Tuning a minibinder against a rhodanese-like domain

The starting design was a 90-residue minibinder that laid its first strand along the edge of the target's sheet, while its helices and a long loop covered the neighboring helical surface. The target was a rhodanese-like domain-containing protein from Actinomycetota.

Target sequence: MALTEGRDIQVLDCRDPQEWAAGHIDGSVHCYVPDIRDGFPDEIDRTEPVWVVCRTGNRASIAAGILEGLGVDIVVVSKGGVPDLVS

Starting binder: SRVRFIDEGGLAALLYRFFRAVGRNPELRELVLELARQFSEEEKRNAFRVAERYFGRGDVPRITEEDLRGFDILARLAESPEIAELIRNQ

Structure prediction before any mutation:
Amino acid sequence: MALTEGRDIQVLDCRDPQEWAAGHIDGSVHCYVPDIRDGFPDEIDRTEPVWVVCRTGNRASIAAGILEGLGVDIVVVSKGGVPDLVS
Amino acid sequence: SRVRFIDEGGLAALLYRFFRAVGRNPELRELVLELARQFSEEEKRNAFRVAERYFGRGDVPRITEEDLRGFDILARLAESPEIAELIRNQ
């Protein structure tokens, strides 16, 4: 029942560039919150779920609103932040 | 477009609901002003204007570093038990 060959999950890391450079989830896509509207990453498929992460959830909540306005079909805000996921 | 939270009772979900509510509901803004003692009235009203610009309109506005500070003020208000309870009871 559990699928081990599911599709790759799209993870958008909305932290600042210094946080990104210091360490991030392998395979995640970086776009700092102020850059999302005008610089939305082309590699993200808006018709598939986008997981949004930051350090604690604050910036991810803002980013979720931006993504909703850009027409992303499903935005999933992670419970844990990047420090929890990479450690 | 749907926004979902892994933890519906968590901080991120509370903040998203708060930002959206104060961005869309002038009566709620006035209730928050009455309850919140942190920050000056001007600071709170400026933060509400940021939320309104972002969640209360049909467009996706360009967000700035100054706008992020406005959201930081709102996040700190939502940490107050009275405000958190208000949000949950809406």

Binder residues Arg2, Arg4 and Ile6 formed backbone hydrogen bonds with the target strand around Val75 and Val77. The binder's first helix lay against the target helix running from Asn58 to Glu68, and its long loop reached target Val33, Pro34 and Arg37.

All structures and binding outcomes here came from computation, not measurement. At each step, a script made one or two swaps in the best design so far, called the reference.

The first step was p.Phe19Ala/p.Ile63Leu. Phe19, in the first helix, had packed on target Ile62, and loop residue Ile63 on target Val33, Pro34 and Ile66. In simulations, the variant was predicted to bind less favorably than the reference. Neither new residue held a steady contact, the pose shifted, and several strand hydrogen bonds disappeared. Lost hydrophobic packing was the likely cause, though either swap could have been responsible.

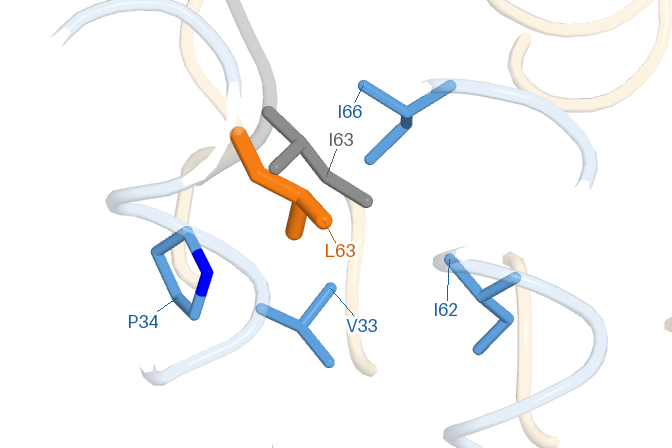
The p.Ile63Leu swap near target Val33, Pro34 and Ile66, with the old side chain gray, the new one orange and target residues blue. In every panel, a dashed line is a polar contact in that particular model; the discussion ignores those that don't recur across predictions.

Next came p.Leu15Tyr/p.Tyr16Phe, in the first helix. Leu15 had touched target Asn58, while Tyr16 had packed on target Ala64 and hydrogen-bonded to Glu68. All told, the variant was predicted to bind more strongly, and it became the reference. Tyr15 covered target Gly57 and Asn58, and Phe16 lay on Ser61 and Ala64. Flat rings can fit closely over small residues, which may explain why the pair gained despite giving up a hydrogen bond.

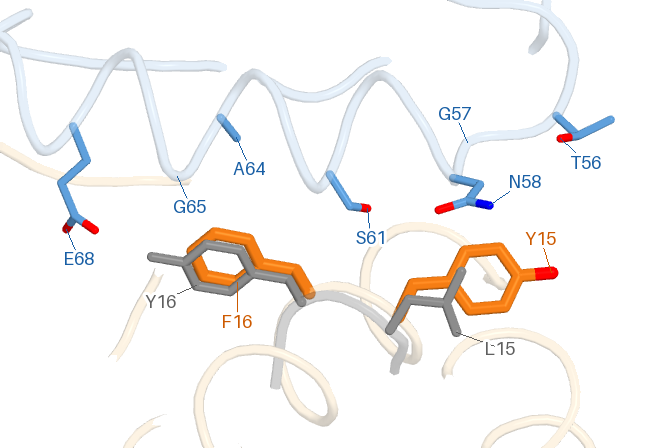
The p.Leu15Tyr/p.Tyr16Phe swaps beside target Gly57, Asn58, Ser61 and Ala64.

The swap p.Val3Asn changed a strand residue that had packed on target Ala64 and Glu68. It greatly weakened predicted binding, and no reliable pose emerged. Valine is nonpolar and favors strands, whereas asparagine is polar and a poor strand former, so both packing and strand pairing may have suffered.

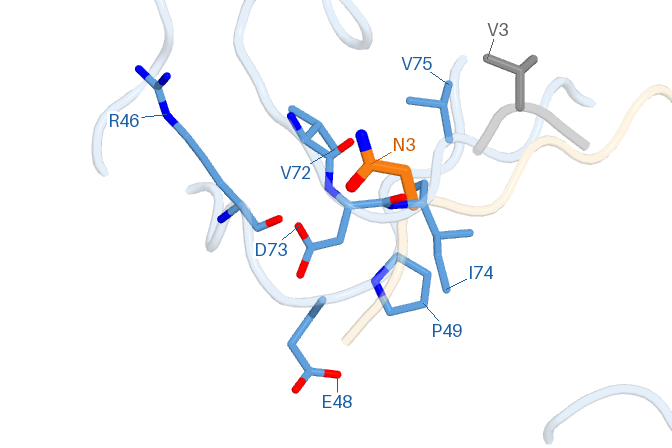
The p.Val3Asn variant laid onto the earlier pose, near target Val72, Asp73, Ile74 and Val75.

The swap p.Phe19Tyr added a hydroxyl to a ring that now rested on target Ser61 and Ile62. With it, the binder was expected to bind more tightly, and the swap was kept. Tyr19 still packed on Ile62 and gained a hydrogen bond to target Asn58. Tyrosine probably suited this spot because a nonpolar surface and a polar partner sat side by side.

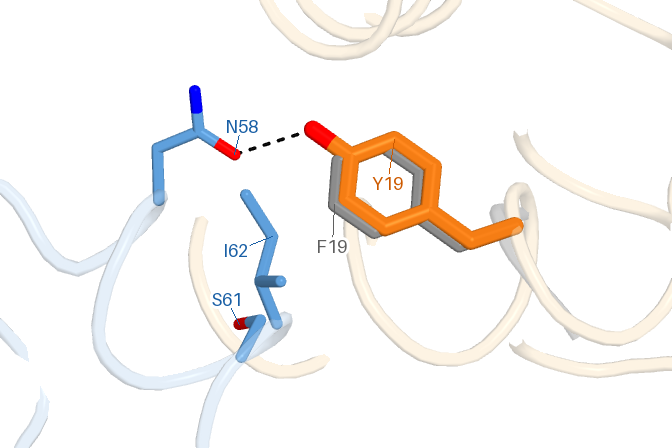
The p.Phe19Tyr swap with target Asn58, Ser61 and Ile62.

In p.Pro61Gln/p.Asp72Asn, loop residue Pro61 had only grazed target Arg37, and Asp72, in the fourth helix, had hydrogen-bonded to target Asn58. Computed binding was essentially unaltered, so the reference stayed. Gln61 and Asn72 merely brushed those same partners, suggesting that the Asp72 hydrogen bond contributed little.

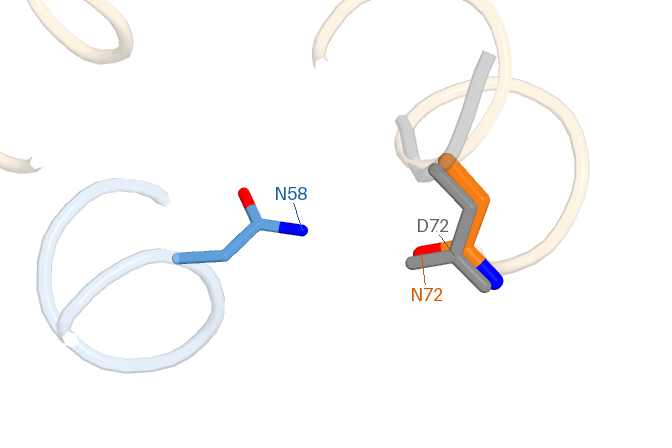
The p.Asp72Asn swap next to target Asn58.

The pair p.Ser1Thr/p.Asp7Glu flanked the binder's strand. Ser1 had hydrogen-bonded to the backbone of target Glu68 and Val72, and Asp7 had leaned on target Lys79. Against the reference, predicted binding was judged about equivalent, and neither swap was kept. Thr1 had no stable contact, Glu7 skimmed target Ser78 and Lys79, and the strand's hydrogen bonds moved toward target Ile74 and Val76. The exact pairing seemed to have some latitude.

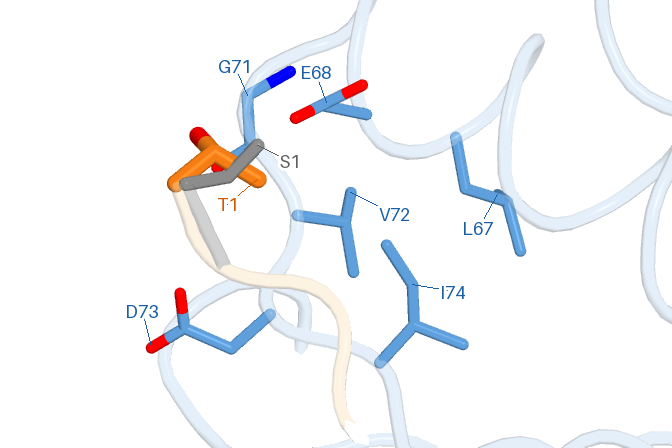
The p.Ser1Thr swap near target Glu68, Gly71 and Val72.

Then came p.Ile6Val/p.Tyr15Arg. Ile6 had packed on target Trp51, Val76 and Ser78, and Tyr15 on target Gly57 and Asn58. The variant's modelled binding was less favorable than that of the reference. Val6 kept Trp51 and its backbone hydrogen bond but traded Val76 for Lys79, while Arg15 hardly reached Asn58. Replacing a flat ring with a flexible, charged chain plausibly hurt, although the shorter valine may also have contributed.

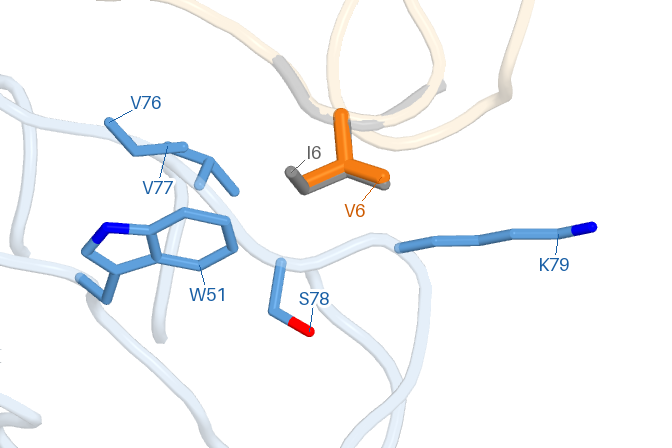
The p.Ile6Val swap among target Trp51, Val76, Ser78 and Lys79.

The step p.Val3Ile/p.Phe16Asp changed two residues that shared target Ala64, with Val3 also touching Glu68 and Phe16 touching Ser61. Overall, the variant was predicted to bind far more weakly, and it lacked a dependable pose. Aspartate may have put an unwelcome charge near the target's acidic Glu68, but crowding by isoleucine could not be excluded.

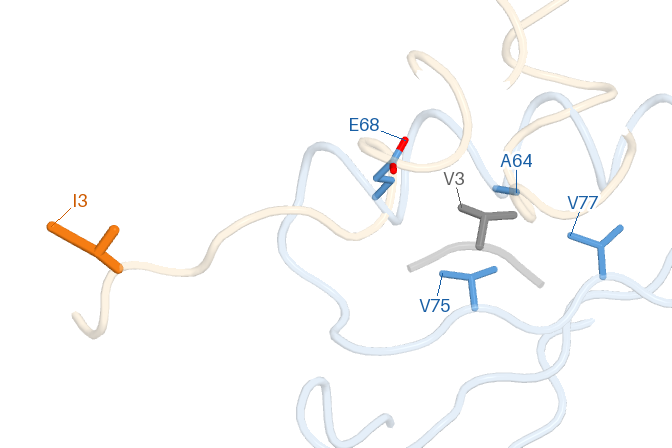
The p.Val3Ile swap laid onto the earlier pose, beside target Ala64, Glu68, Val75 and Val77.

In p.Ala12Leu/p.Phe55Tyr, Ala12 of the first helix had sat against target Gly57, with a backbone hydrogen bond to target Ser61. Phe55, in the third helix, had packed on target Gly65. The swaps sharply weakened modelled binding and left the pose uncertain. Glycine lets a partner approach very closely, so either enlarged side chain may have run out of room.

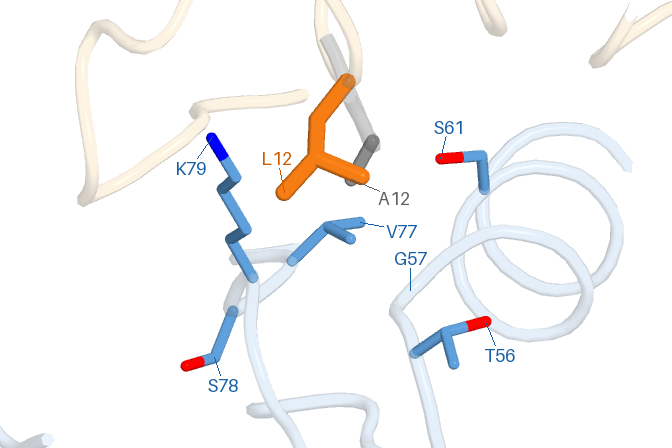
The p.Ala12Leu swap near target Gly57, Ser61 and Val77.

The step p.Tyr19Ala/p.Lys44Ile removed the ring that engaged target Asn58 and Ile62, along with a third-helix lysine that had no lasting target contact. The binder was expected to bind much less tightly. Neither new residue held on to the target, and binder Phe16 lost target Ala64. Losing Tyr19's packing and hydrogen bond was the simplest explanation, though an indirect effect of Ile44 remained possible.

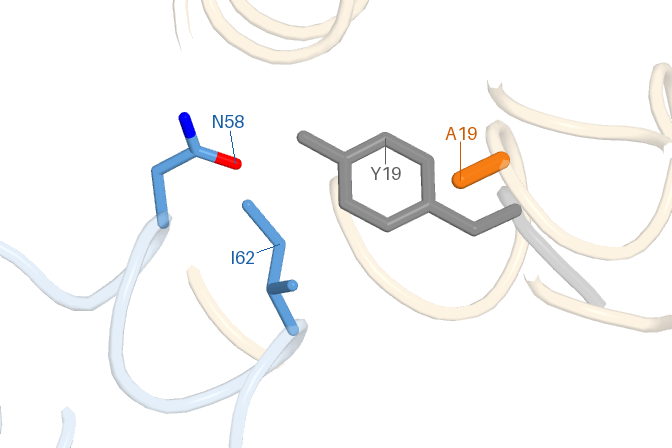
The p.Tyr19Ala swap with target Asn58 and Ile62.

The pair p.Arg4Gly/p.Phe5Pro fell within the binder's strand, where Arg4 had made backbone hydrogen bonds to target Val75 and Val77, and Phe5 had packed on Val77. Computed binding was far weaker, and there was no trustworthy pose. Glycine loosens a strand, and proline restricts its shape and lacks a backbone NH, so together they likely disrupted the pairing.

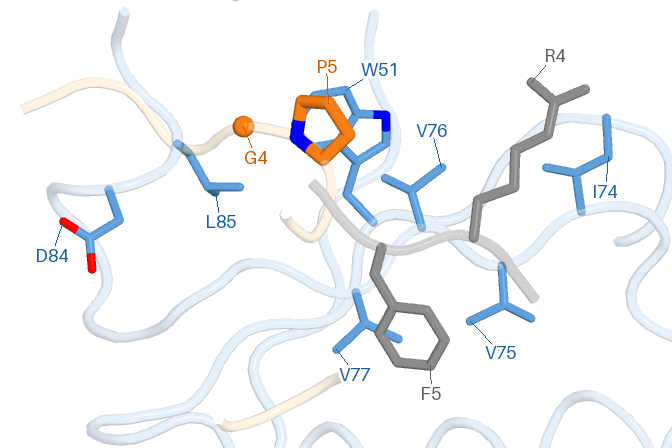
The p.Arg4Gly/p.Phe5Pro variant laid onto the earlier pose, along target Ile74 to Val77.

With p.Ala12Tyr/p.Phe16Ala, bulk moved along the first helix. Ala12 had contacted target Gly57 and Ser61, and Phe16 target Ser61 and Ala64. Compared with the reference, predicted binding was judged much worse, with no convincing placement. Tyrosine may have crowded one spot while alanine left a gap at the other.

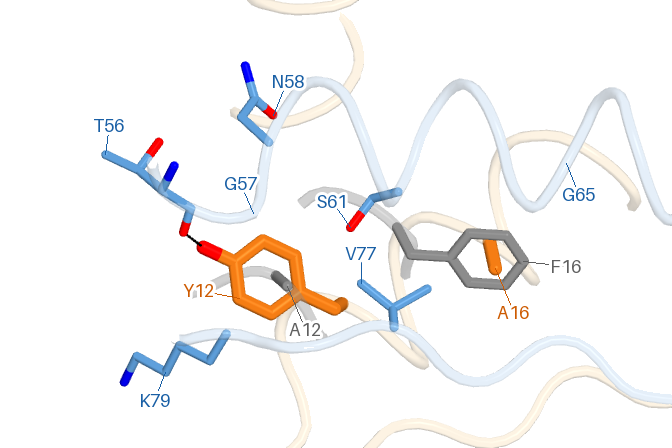
The p.Ala12Tyr/p.Phe16Ala swaps near target Gly57, Ser61 and Gly65.

The step p.Leu68Val/p.Asp72Val altered the fourth helix, where Leu68 had packed on target Pro34 and Asp72 had hydrogen-bonded to target Asn58. In simulations of the complex, the variant was predicted to bind far less favorably than the reference. Both valines made only glancing contact, and binder Ile63 lost target Ile66. Since the Asp72 bond had seemed dispensable earlier, shorter reach at position 68 or valine's poor fit in helices was the likelier cause.

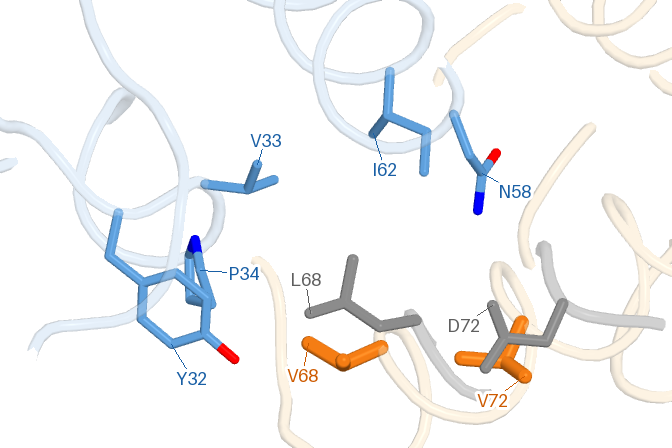
The p.Leu68Val/p.Asp72Val swaps near target Pro34, Asn58 and Ile62.

Next was p.Val3Arg/p.Phe55Tyr. Val3 had rested on target Ala64 and Glu68, and Phe55 on target Gly65. Taken together, the swaps were predicted to make binding much weaker, and no credible pose was found. Arginine might have been too long for the valine's niche despite the nearby glutamate, but Tyr55 had also featured in an earlier steep drop.

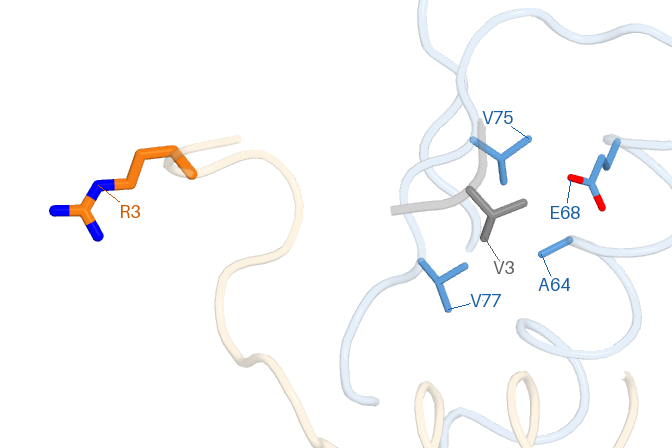
The p.Val3Arg swap laid onto the earlier pose, beside target Ala64 and Glu68.

The pair p.Val60Ile/p.Ile63Met lay in the long loop. Val60 had packed on target Ile66 and Gly69, with a backbone hydrogen bond to target Arg37, and Ile63 had covered target Val33, Pro34 and Ile66. These swaps strengthened predicted binding and were carried forward. Ile60 kept Arg37 and Ile66, and Met63 kept Val33 and Pro34. The contacts did not explain the gain, though a larger residue beside a more flexible one may have fitted this hydrophobic patch better.

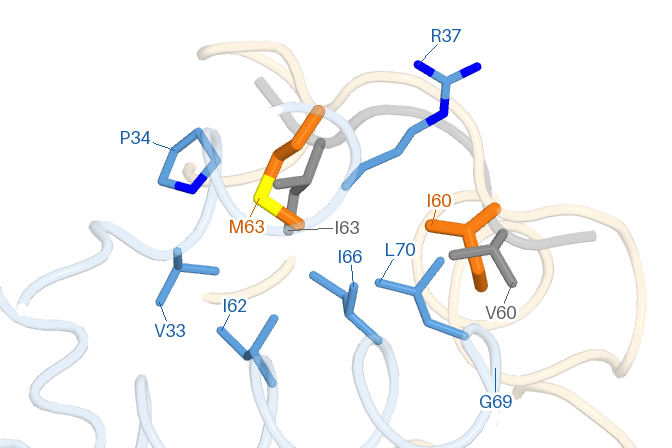
The p.Val60Ile/p.Ile63Met swaps near target Val33, Pro34, Arg37 and Ile66.

The swap p.Ile6Met replaced the residue that packed on target Trp51, Val76 and Ser78 and hydrogen-bonded to the Val77 backbone. The binder was expected to bind about as tightly, so Ile6 stayed. Met6 packed on Trp51 and Val77, and its backbone bond moved to Val76. Either sizeable nonpolar chain apparently served against the tryptophan.

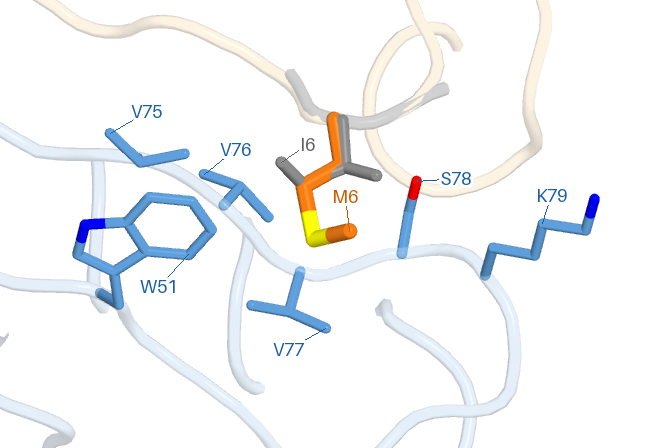
The p.Ile6Met swap with target Trp51, Val76 and Val77.

In p.Ala12Met/p.Arg20Tyr, Ala12 had nestled against target Gly57 and Ser61, and Arg20, also in the first helix, had formed a salt bridge with target Glu68. Computed binding was far weaker. Met12 kept the Ser61 backbone bond but packed on target Val77 instead of Gly57, and Tyr20 had no consistent contact. Binder Arg62 also lost its salt bridge to target Asp38. Both crowding and lost charge pairing were plausible causes.

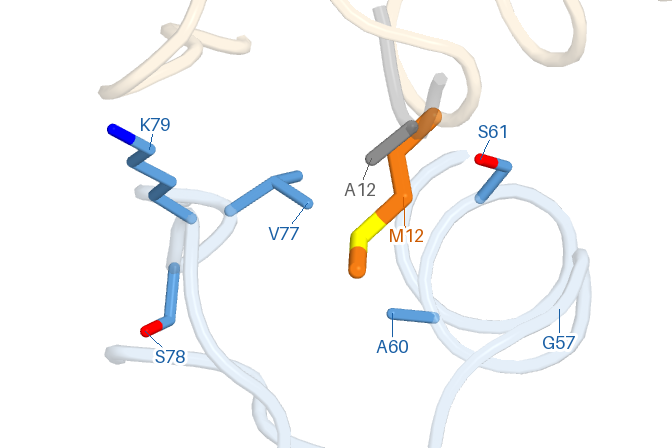
The p.Ala12Met swap near target Gly57, Ser61 and Val77.

The best design carried p.Leu15Tyr/p.Tyr16Phe/p.Phe19Tyr/p.Val60Ile/p.Ile63Met. It was predicted to bind far better than the start, with a confidently modelled interface.

Final binder: SRVRFIDEGGLAALYFRFYRAVGRNPELRELVLELARQFSEEEKRNAFRVAERYFGRGDIPRMTEEDLRGFDILARLAESPEIAELIRNQ

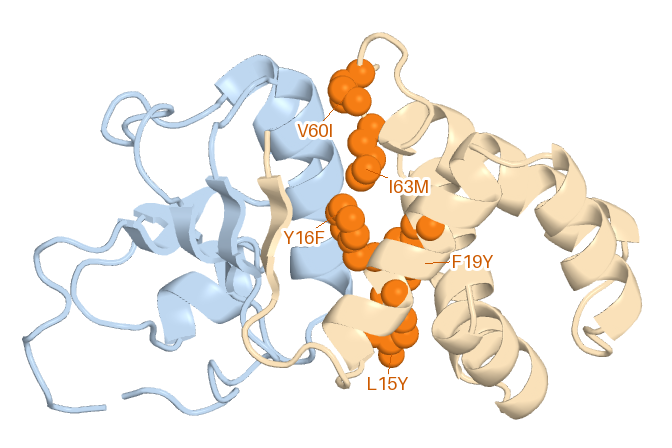
The final complex, with the target pale blue, the binder pale orange and side chains that differ from the start as orange spheres.

For this target, the predictions favored an intact binder strand paired along target Val75 to Val77, with valine at binder position 3 and isoleucine or methionine at 6, against target Trp51. On the first helix, they favored a small Ala12 beside aromatic Tyr15, Phe16 and Tyr19, the last both packing on target Ile62 and hydrogen-bonding to Asn58. Nonpolar Ile60, Met63 and Leu68 suited the target's Val33, Pro34 and Ile66 patch, while Arg20 and Arg62 paired with target Glu68 and Asp38.

The predictions disfavored asparagine at binder position 3 most directly. Other warnings came from paired swaps and were less certain: avoid glycine and proline in the strand, bulk at 12, charge at 15 or 16, alanine at 16 or 19, tyrosine at 55, and valines in the fourth helix.